The target is a CarD-like/TRCF RNAP-interacting domain-containing protein from Bacillota.

Target sequence: MFSVGEYIVYGVEGVCRVEEAGKLKVAGLDKNRAYYRLRPYYHDGTIYTPVDGKAVMRPVLTREELERLLPRLTELEPLGDVPPDSRAAGEYYRAILSGHDCVALLRLCKTLHAKQNSQTASRRGVNSTELRSWRMAEEMLYGEFGFALGLPPAQVRDYLREKLGG

Starting binder sequence: GPLAVAVRARYRSEEQLRRILERVVEIAERRGVKIDVIIIRTSPEPIADIYVKLDGFVYDPDDPEDLEHFLFEPD

A model of the two together, with the target as the first chain:
Amino acid sequence: MFSVGEYIVYGVEGVCRVEEAGKLKVAGLDKNRAYYRLRPYYHDGTIYTPVDGKAVMRPVLTREELERLLPRLTELEPLGDVPPDSRAAGEYYRAILSGHDCVALLRLCKTLHAKQNSQTASRRGVNSTELRSWRMAEEMLYGEFGFALGLPPAQVRDYLREKLGG
Amino acid sequence: GPLAVAVRARYRSEEQLRRILERVVEIAERRGVKIDVIIIRTSPEPIADIYVKLDGFVYDPDDPEDLEHFLFEPD
């Protein structure tokens, strides 16, 4: 159970601060159920979510944890099991986004980057759905990484490029 | 997959935003549907996007009040 004032990752919404926890007096909430009231870190707004709900909730990576992961991130391969059907691939990417796991998100980004760069005579680049998933994955990654590093998300790409030699 | 309702509303005050949420809740209760997650996103303009994930909600396309509050349907 997360404490008030703690920063967590909440599904695709990303980094949030826990503002309240417990039985809340808010219209529409079950009076007998415990909720978190979350404040998104990068957006104005509020989230009410059950403590025992199905959404992914975990502590934000610490700077130390992230810096330990950085050397391994250059060695990640693109996803090896993307379904060949475009609709099934989209569903596969959506599942990865919902899980908000930085390794899987980075592999998704590497997959779509490679697809974009492998354009041939067929001119198969990423489609609009894939581009949206790619942009969401980047926003989620750079948001958490920026928070952990104390950097604006816009600076994370350059930071990673310097650290990862790319 | 899970059903969701999205409402985009212009508001002039926190009290008006609260009343908009109460209306969304009223509609859900009238349909016998439980609200699971409420997400409220606001912008520098006084516009809010209210996302309500409804457990067990059944969308009714013939109800005029539902059309204002349903922007998409899960598969």

All structures and binding effects described here come from computation, not from measurement.

The sequence containing Pro2 to Ile and Ala4 to Glu is predicted to bind the target more loosely than the starting design. Binder position 2 lies in a loop and position 4 in the first strand, and neither holds a steady contact with the target before or after, so the contacts do not explain the loss. The starting design remains the parent, the best design so far and the basis of the next variant.

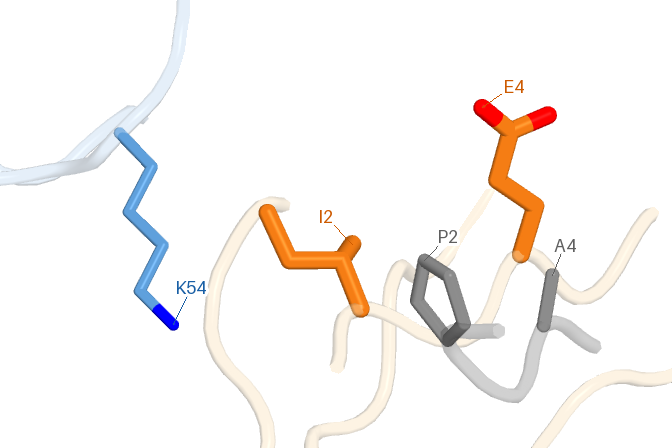
Pro2 to Ile and Ala4 to Glu, with old side chains in gray, new ones in orange and target Lys54 in blue. Only one of the repeated predictions is pictured each time, with dashes for its possible hydrogen bonds; the text follows the consensus of the predictions, so the two can differ.

For the Asp36 to Gly variant, predicted affinity falls sharply relative to the parent. Asp36, in the binder's second strand, forms a salt bridge with target Arg33, whereas the variant cannot be placed reliably on the target. Loss of the charge pair and a more flexible backbone may both contribute in this particular sequence, but without a dependable structure the cause is uncertain. The parent is retained.

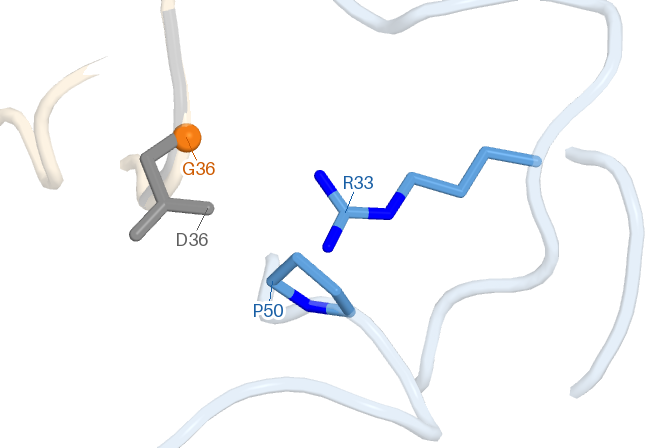
Asp36 to Gly, shown with target Arg33 and Pro50.

The computed effect of Pro64 to Leu is improved target engagement. Neither residue at this binder loop position makes a lasting contact, but elsewhere binder Val58 now rests against target Arg94. Removing the constraint of the proline ring may let the loop settle closer to the target helix bearing that arginine. This variant becomes the parent.

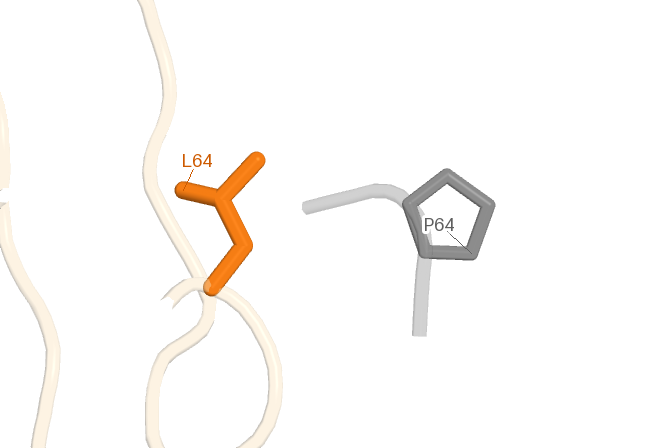
Pro64 to Leu, with the old binder laid onto the new pose and no target residue near enough to draw.

The result for Ile38 to Phe is that predicted binding deteriorates severely. In the parent, this second-strand isoleucine lies against target Leu29 and Tyr48, and its backbone hydrogen-bonds to that of Tyr48. The variant has no well-defined bound arrangement. Both side chains are hydrophobic, which suggests that the size or shape of the aromatic ring is the difficulty, and the change is dropped.

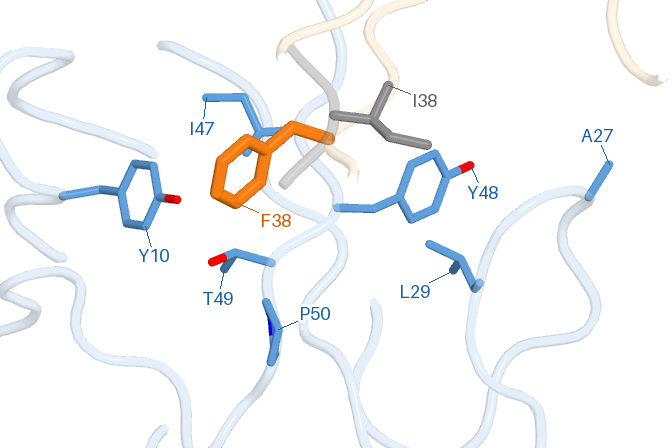
Ile38 to Phe, among target residues including Leu29, Ile47, Tyr48 and Thr49.

Introducing Asp36 to Gly together with Leu67 to Val increases the binder's predicted affinity. Gly36 gives up the salt bridge to target Arg33 and only grazes target Tyr35, Tyr48, Thr49 and Pro50, while position 67, in the fourth strand, has no steady contact with either side chain. Elsewhere, salt bridges form from binder Asp60 to target Arg94 and from binder Asp62 to target Arg132. Binder Leu21 loses its contact with target Ala27, and binder Asp55 its hydrogen bond to the backbone of target Ala55.

The new charge pairs may outweigh these losses. Since Gly36 alone fares poorly in the starting sequence, its effect appears to depend on context, here Leu64 and Val67, and neither change can take sole credit. Both are carried forward.

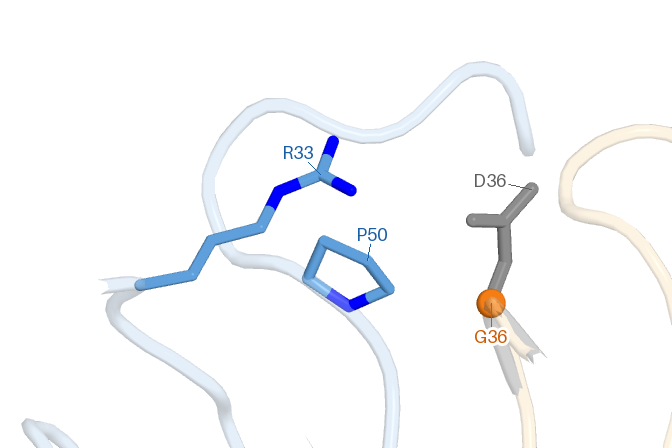
Asp36 to Gly in the variant that also carries Leu67 to Val, with target Arg33 and Pro50.

The sequence containing Arg31 to Leu and Asp63 to Asn is predicted to bind more tightly than the parent. Binder position 31, in the first helix, and position 63, in a loop, make no persistent contact with the target before or after, and binder Val58 loses its packing against target Arg94. The contacts therefore offer no reason for the gain. Both changes pass into the new parent.

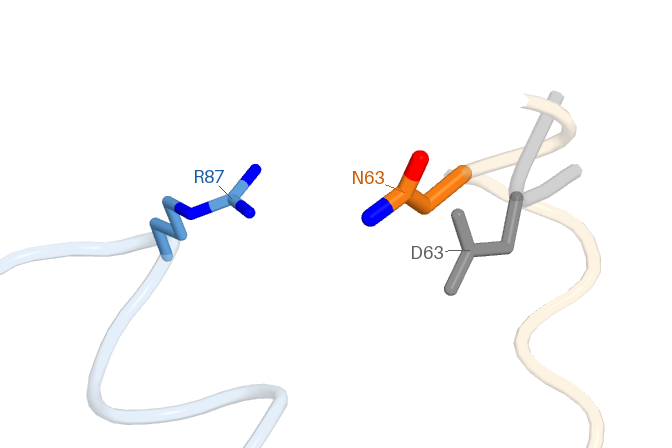
Asp63 to Asn, shown with target Arg87.

For the Ile40 to Tyr variant, modelled affinity falls far below that of the parent. Ile40 sits in the second strand and pairs through its backbone with target Thr46, and with tyrosine no reliable complex emerges. Although the original bond involves only main-chain atoms, the branched isoleucine may help hold the strand in position in a way that a bulky ring cannot. Ile40 is kept.

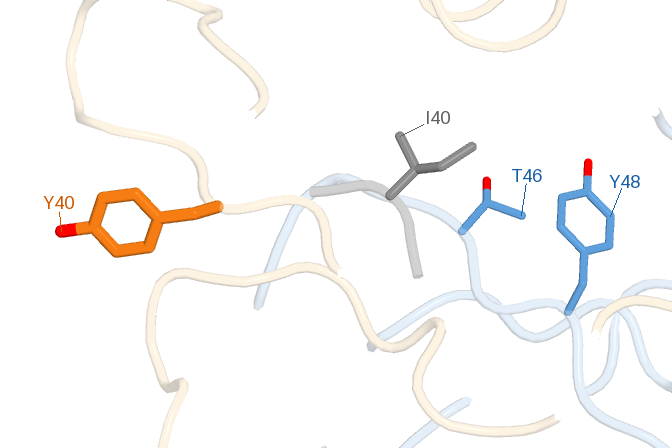
Ile40 to Tyr, with the variant laid onto the parent's pose beside target Thr46 and Tyr48.

With Ile39 to Glu, computed target engagement is comparable to that of the parent. The second-strand isoleucine lies against target Glu13 and Ile47. Glutamate keeps the Ile47 contact but brings a negative charge close to Glu13. Its carbon chain may supply enough packing, and its flexibility may limit the repulsion, but the change brings no advantage and is not adopted.

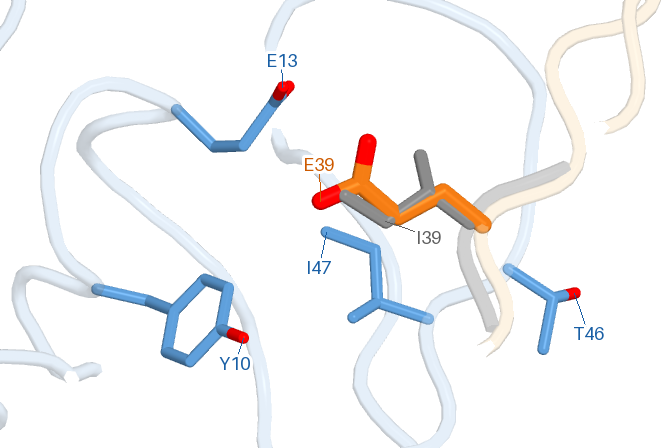
Ile39 to Glu, shown with target Tyr10, Glu13, Thr46 and Ile47.

The finding for Ile38 to Pro with Asp55 to Leu is that predicted binding deteriorates greatly. In the parent, Ile38 engages target Leu29 and Tyr48, while the loop residue Asp55 rests on target Gly53 and Lys54 and hydrogen-bonds to the Lys54 backbone. The variant's position on the target is unresolved. Proline lacks the amide hydrogen used in strand pairing, and a leucine side chain cannot form hydrogen bonds, so either change could be responsible. Neither is kept.

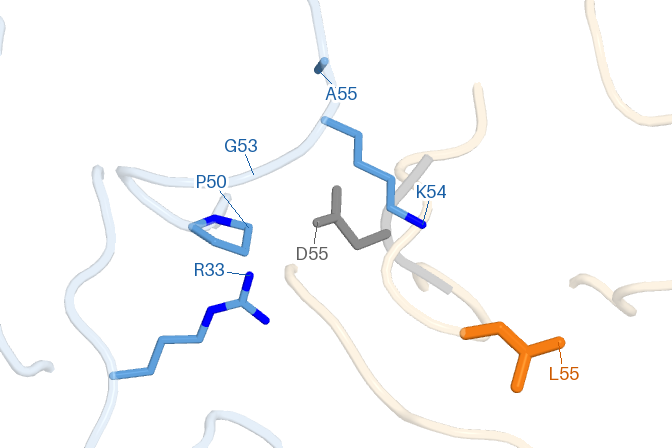
Asp55 to Leu, with the variant laid onto the parent's pose near target Arg33, Pro50, Gly53, Lys54 and Ala55.

Introducing Ile38 to Phe and Arg41 to Tyr greatly decreases predicted affinity. Phe38 retains both the backbone bond and the packing with target Tyr48 but no longer contacts Leu29. Further along the strand, Tyr41 replaces the salt bridge to target Glu13 with a hydrogen bond and leans on target His43. Binder Val25 also loses contact with target Ala27, as does binder Val37 with target Thr49. Phe38 is damaging alone in an earlier parent and may account for much of this loss, leaving the cost of Tyr41 unknown. The parent stands.

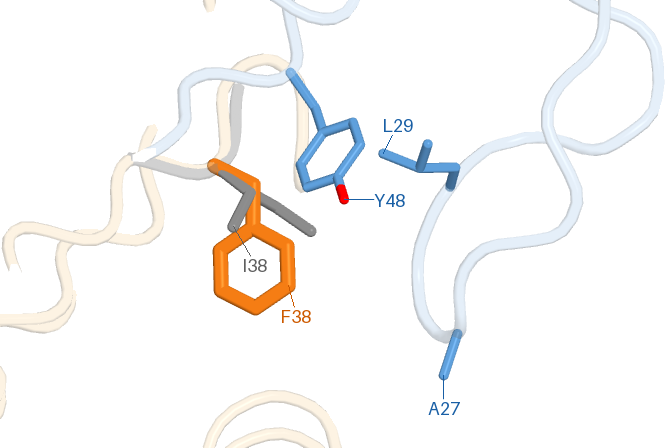
Ile38 to Phe in the variant that also carries Arg41 to Tyr, with target Ala27, Leu29 and Tyr48.

The sequence containing Ile40 to Ser is expected to bind much more loosely than the parent. Serine could in principle keep the backbone bond to target Thr46, yet the variant yields no trustworthy bound structure. Because small serine and large tyrosine both fare badly, excess bulk cannot be the whole explanation. The position more likely depends on the hydrophobic, strand-favoring shape of isoleucine, which is retained.

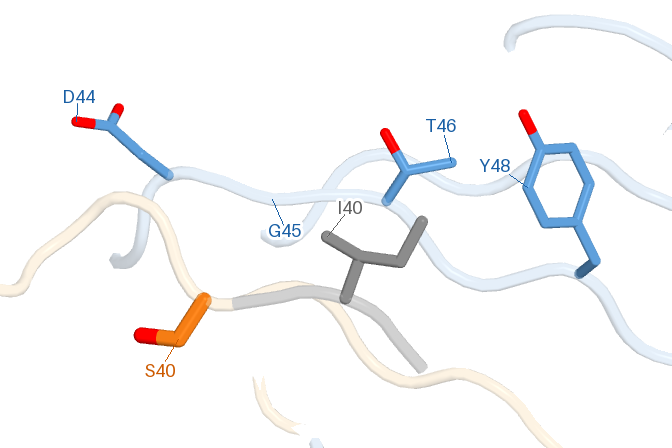
Ile40 to Ser, with the variant laid onto the parent's pose beside target Asp44, Gly45, Thr46 and Tyr48.

For the Val58 to Thr variant, predicted affinity stays about level. The loop residue Val58 only brushes target Ser98, whereas the similarly sized threonine forms a hydrogen bond with it. That bond may do little more than replace those that both hydroxyl groups would otherwise make with water. The parent keeps valine.

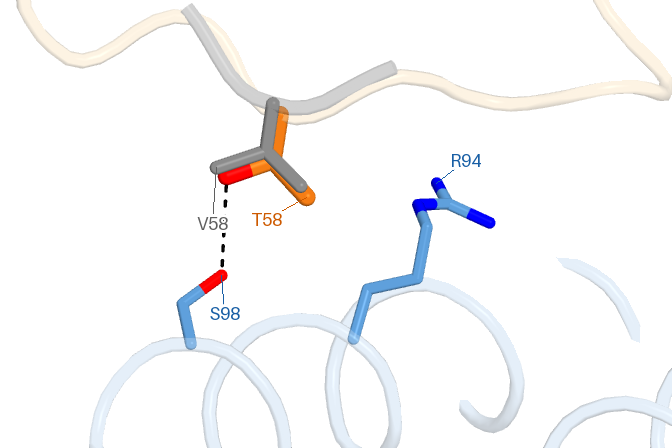
Val58 to Thr, shown with target Arg94 and Ser98.

Together, Glu22 to Lys and Ile39 to Val leave modelled target engagement comparable to the parent's. Glu22, in the first helix, makes marginal contact with target Ala27, and lysine makes none that persists. Val39 still meets target Ile47 but no longer reaches Glu13. As with glutamate at position 39, the result suggests that packing against Glu13 is dispensable while the Ile47 contact remains. Neither change is carried forward.

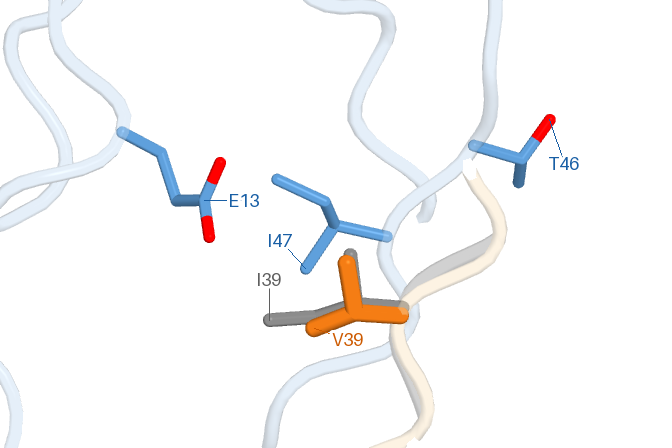
Ile39 to Val, shown with target Glu13, Thr46 and Ile47.

The outcome for Gly36 to Tyr is that computed binding deteriorates markedly. Glycine lightly touches target Tyr35, Tyr48, Thr49 and Pro50, whereas tyrosine presses against Pro50 and Gly53. The added packing does not help, perhaps because a large ring at this end of the second strand disturbs how the strand sits on the target. Gly36 stays.

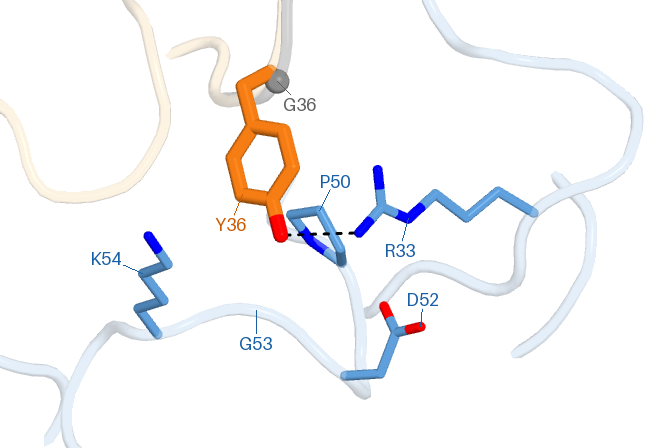
Gly36 to Tyr, shown with target Arg33, Pro50, Asp52, Gly53 and Lys54.

Introducing Ala9 to Phe and Thr42 to Val leaves predicted affinity essentially unchanged. Position 9, in the first strand, has no stable contact in either form. In the second strand, Val42 preserves threonine's backbone hydrogen bond to target Asp44, as is reasonable for a residue of similar branched shape. Binder Leu21 regains contact with target Ala27 without evident benefit, and the parent is retained.

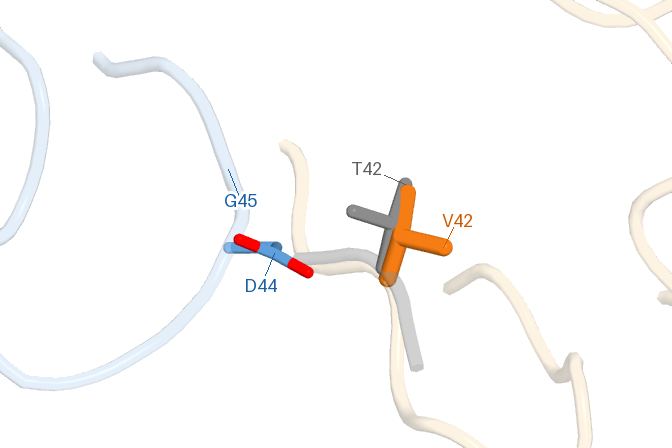
Thr42 to Val, shown with target Asp44 and Gly45.

The sequence containing Thr42 to Val and Val58 to Phe is predicted to bind about as tightly as the parent. Val42 again keeps the backbone bond to target Asp44 and here also packs against that residue. Phe58 exchanges a glancing contact with target Ser98 for packing against target Val12, Arg94, Leu97 and Met136, while binder Asp60 loses its packing against Arg94. The ring seems suited to this largely hydrophobic patch, but the loss at Asp60 may offset any gain. Neither change is adopted.

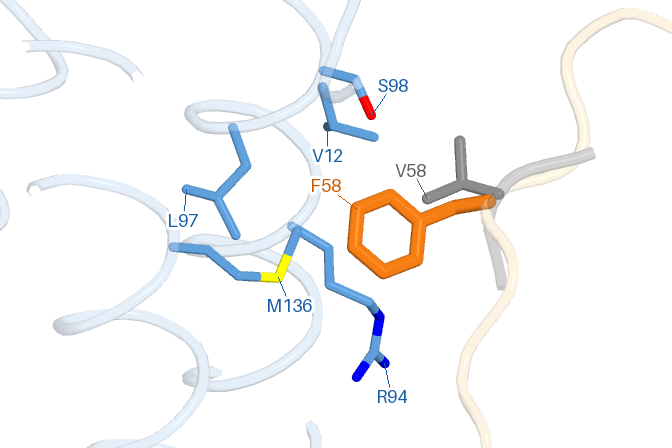
Val58 to Phe, shown with target Val12, Arg94, Leu97, Ser98 and Met136.

The best design overall is thus the parent carrying Arg31 to Leu, Asp36 to Gly, Asp63 to Asn, Pro64 to Leu and Leu67 to Val. It is predicted to bind far better than the starting design, and its interface is modelled with confidence.

Final binder sequence: GPLAVAVRARYRSEEQLRRILERVVEIAERLGVKIGVIIIRTSPEPIADIYVKLDGFVYDPDNLEDVEHFLFEPD

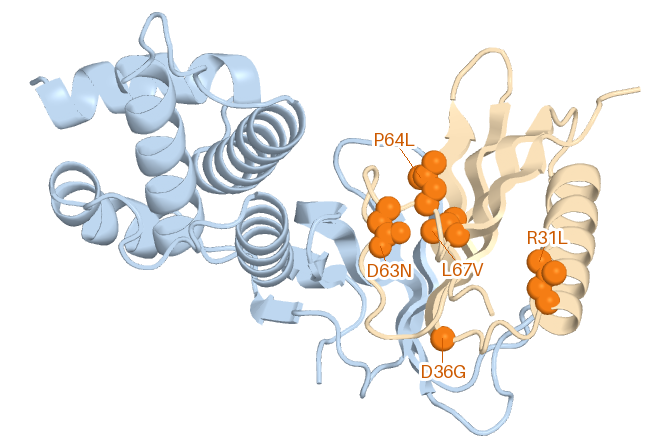
The whole final complex, with the target in pale blue, the binder in pale orange and side chains that differ from the start as orange spheres.

The predictions favor a binder whose second strand pairs with the target backbone, through binder Ile38, Ile40 and Thr42 to target Tyr48, Thr46 and Asp44, respectively. Positions 38 and 40 do best with branched, hydrophobic isoleucine, which at 38 also packs against target Leu29 and Tyr48. Position 39 accepts isoleucine, valine or glutamate, all of which reach target Ile47, and position 42 accepts threonine or valine. Binder Arg41 supplies a positive charge opposite target Glu13, although its contribution is not isolated. Aliphatic side chains complete this surface, with binder Val25 on target Ala27 and Gly28, binder Ile35 on Gly28, and binder Val37 on target Thr49.

The favored design also presents acidic loop residues: binder Asp55 to the backbone of target Lys54, Asp60 to target Arg94, and Asp62 to target Thr129 and Arg132, with binder Pro61 resting on Arg132. Extra polar or aromatic contacts from position 58 bring no clear predicted gain, whereas every improved variant includes a change at a position with no steady target contact. Glycine suits position 36 in the sequence with Leu64 and Val67, but not as a lone change to the starting design. The predictions argue against tyrosine at 36, phenylalanine at 38, tyrosine or serine at 40, and proline at 38 combined with leucine at 55.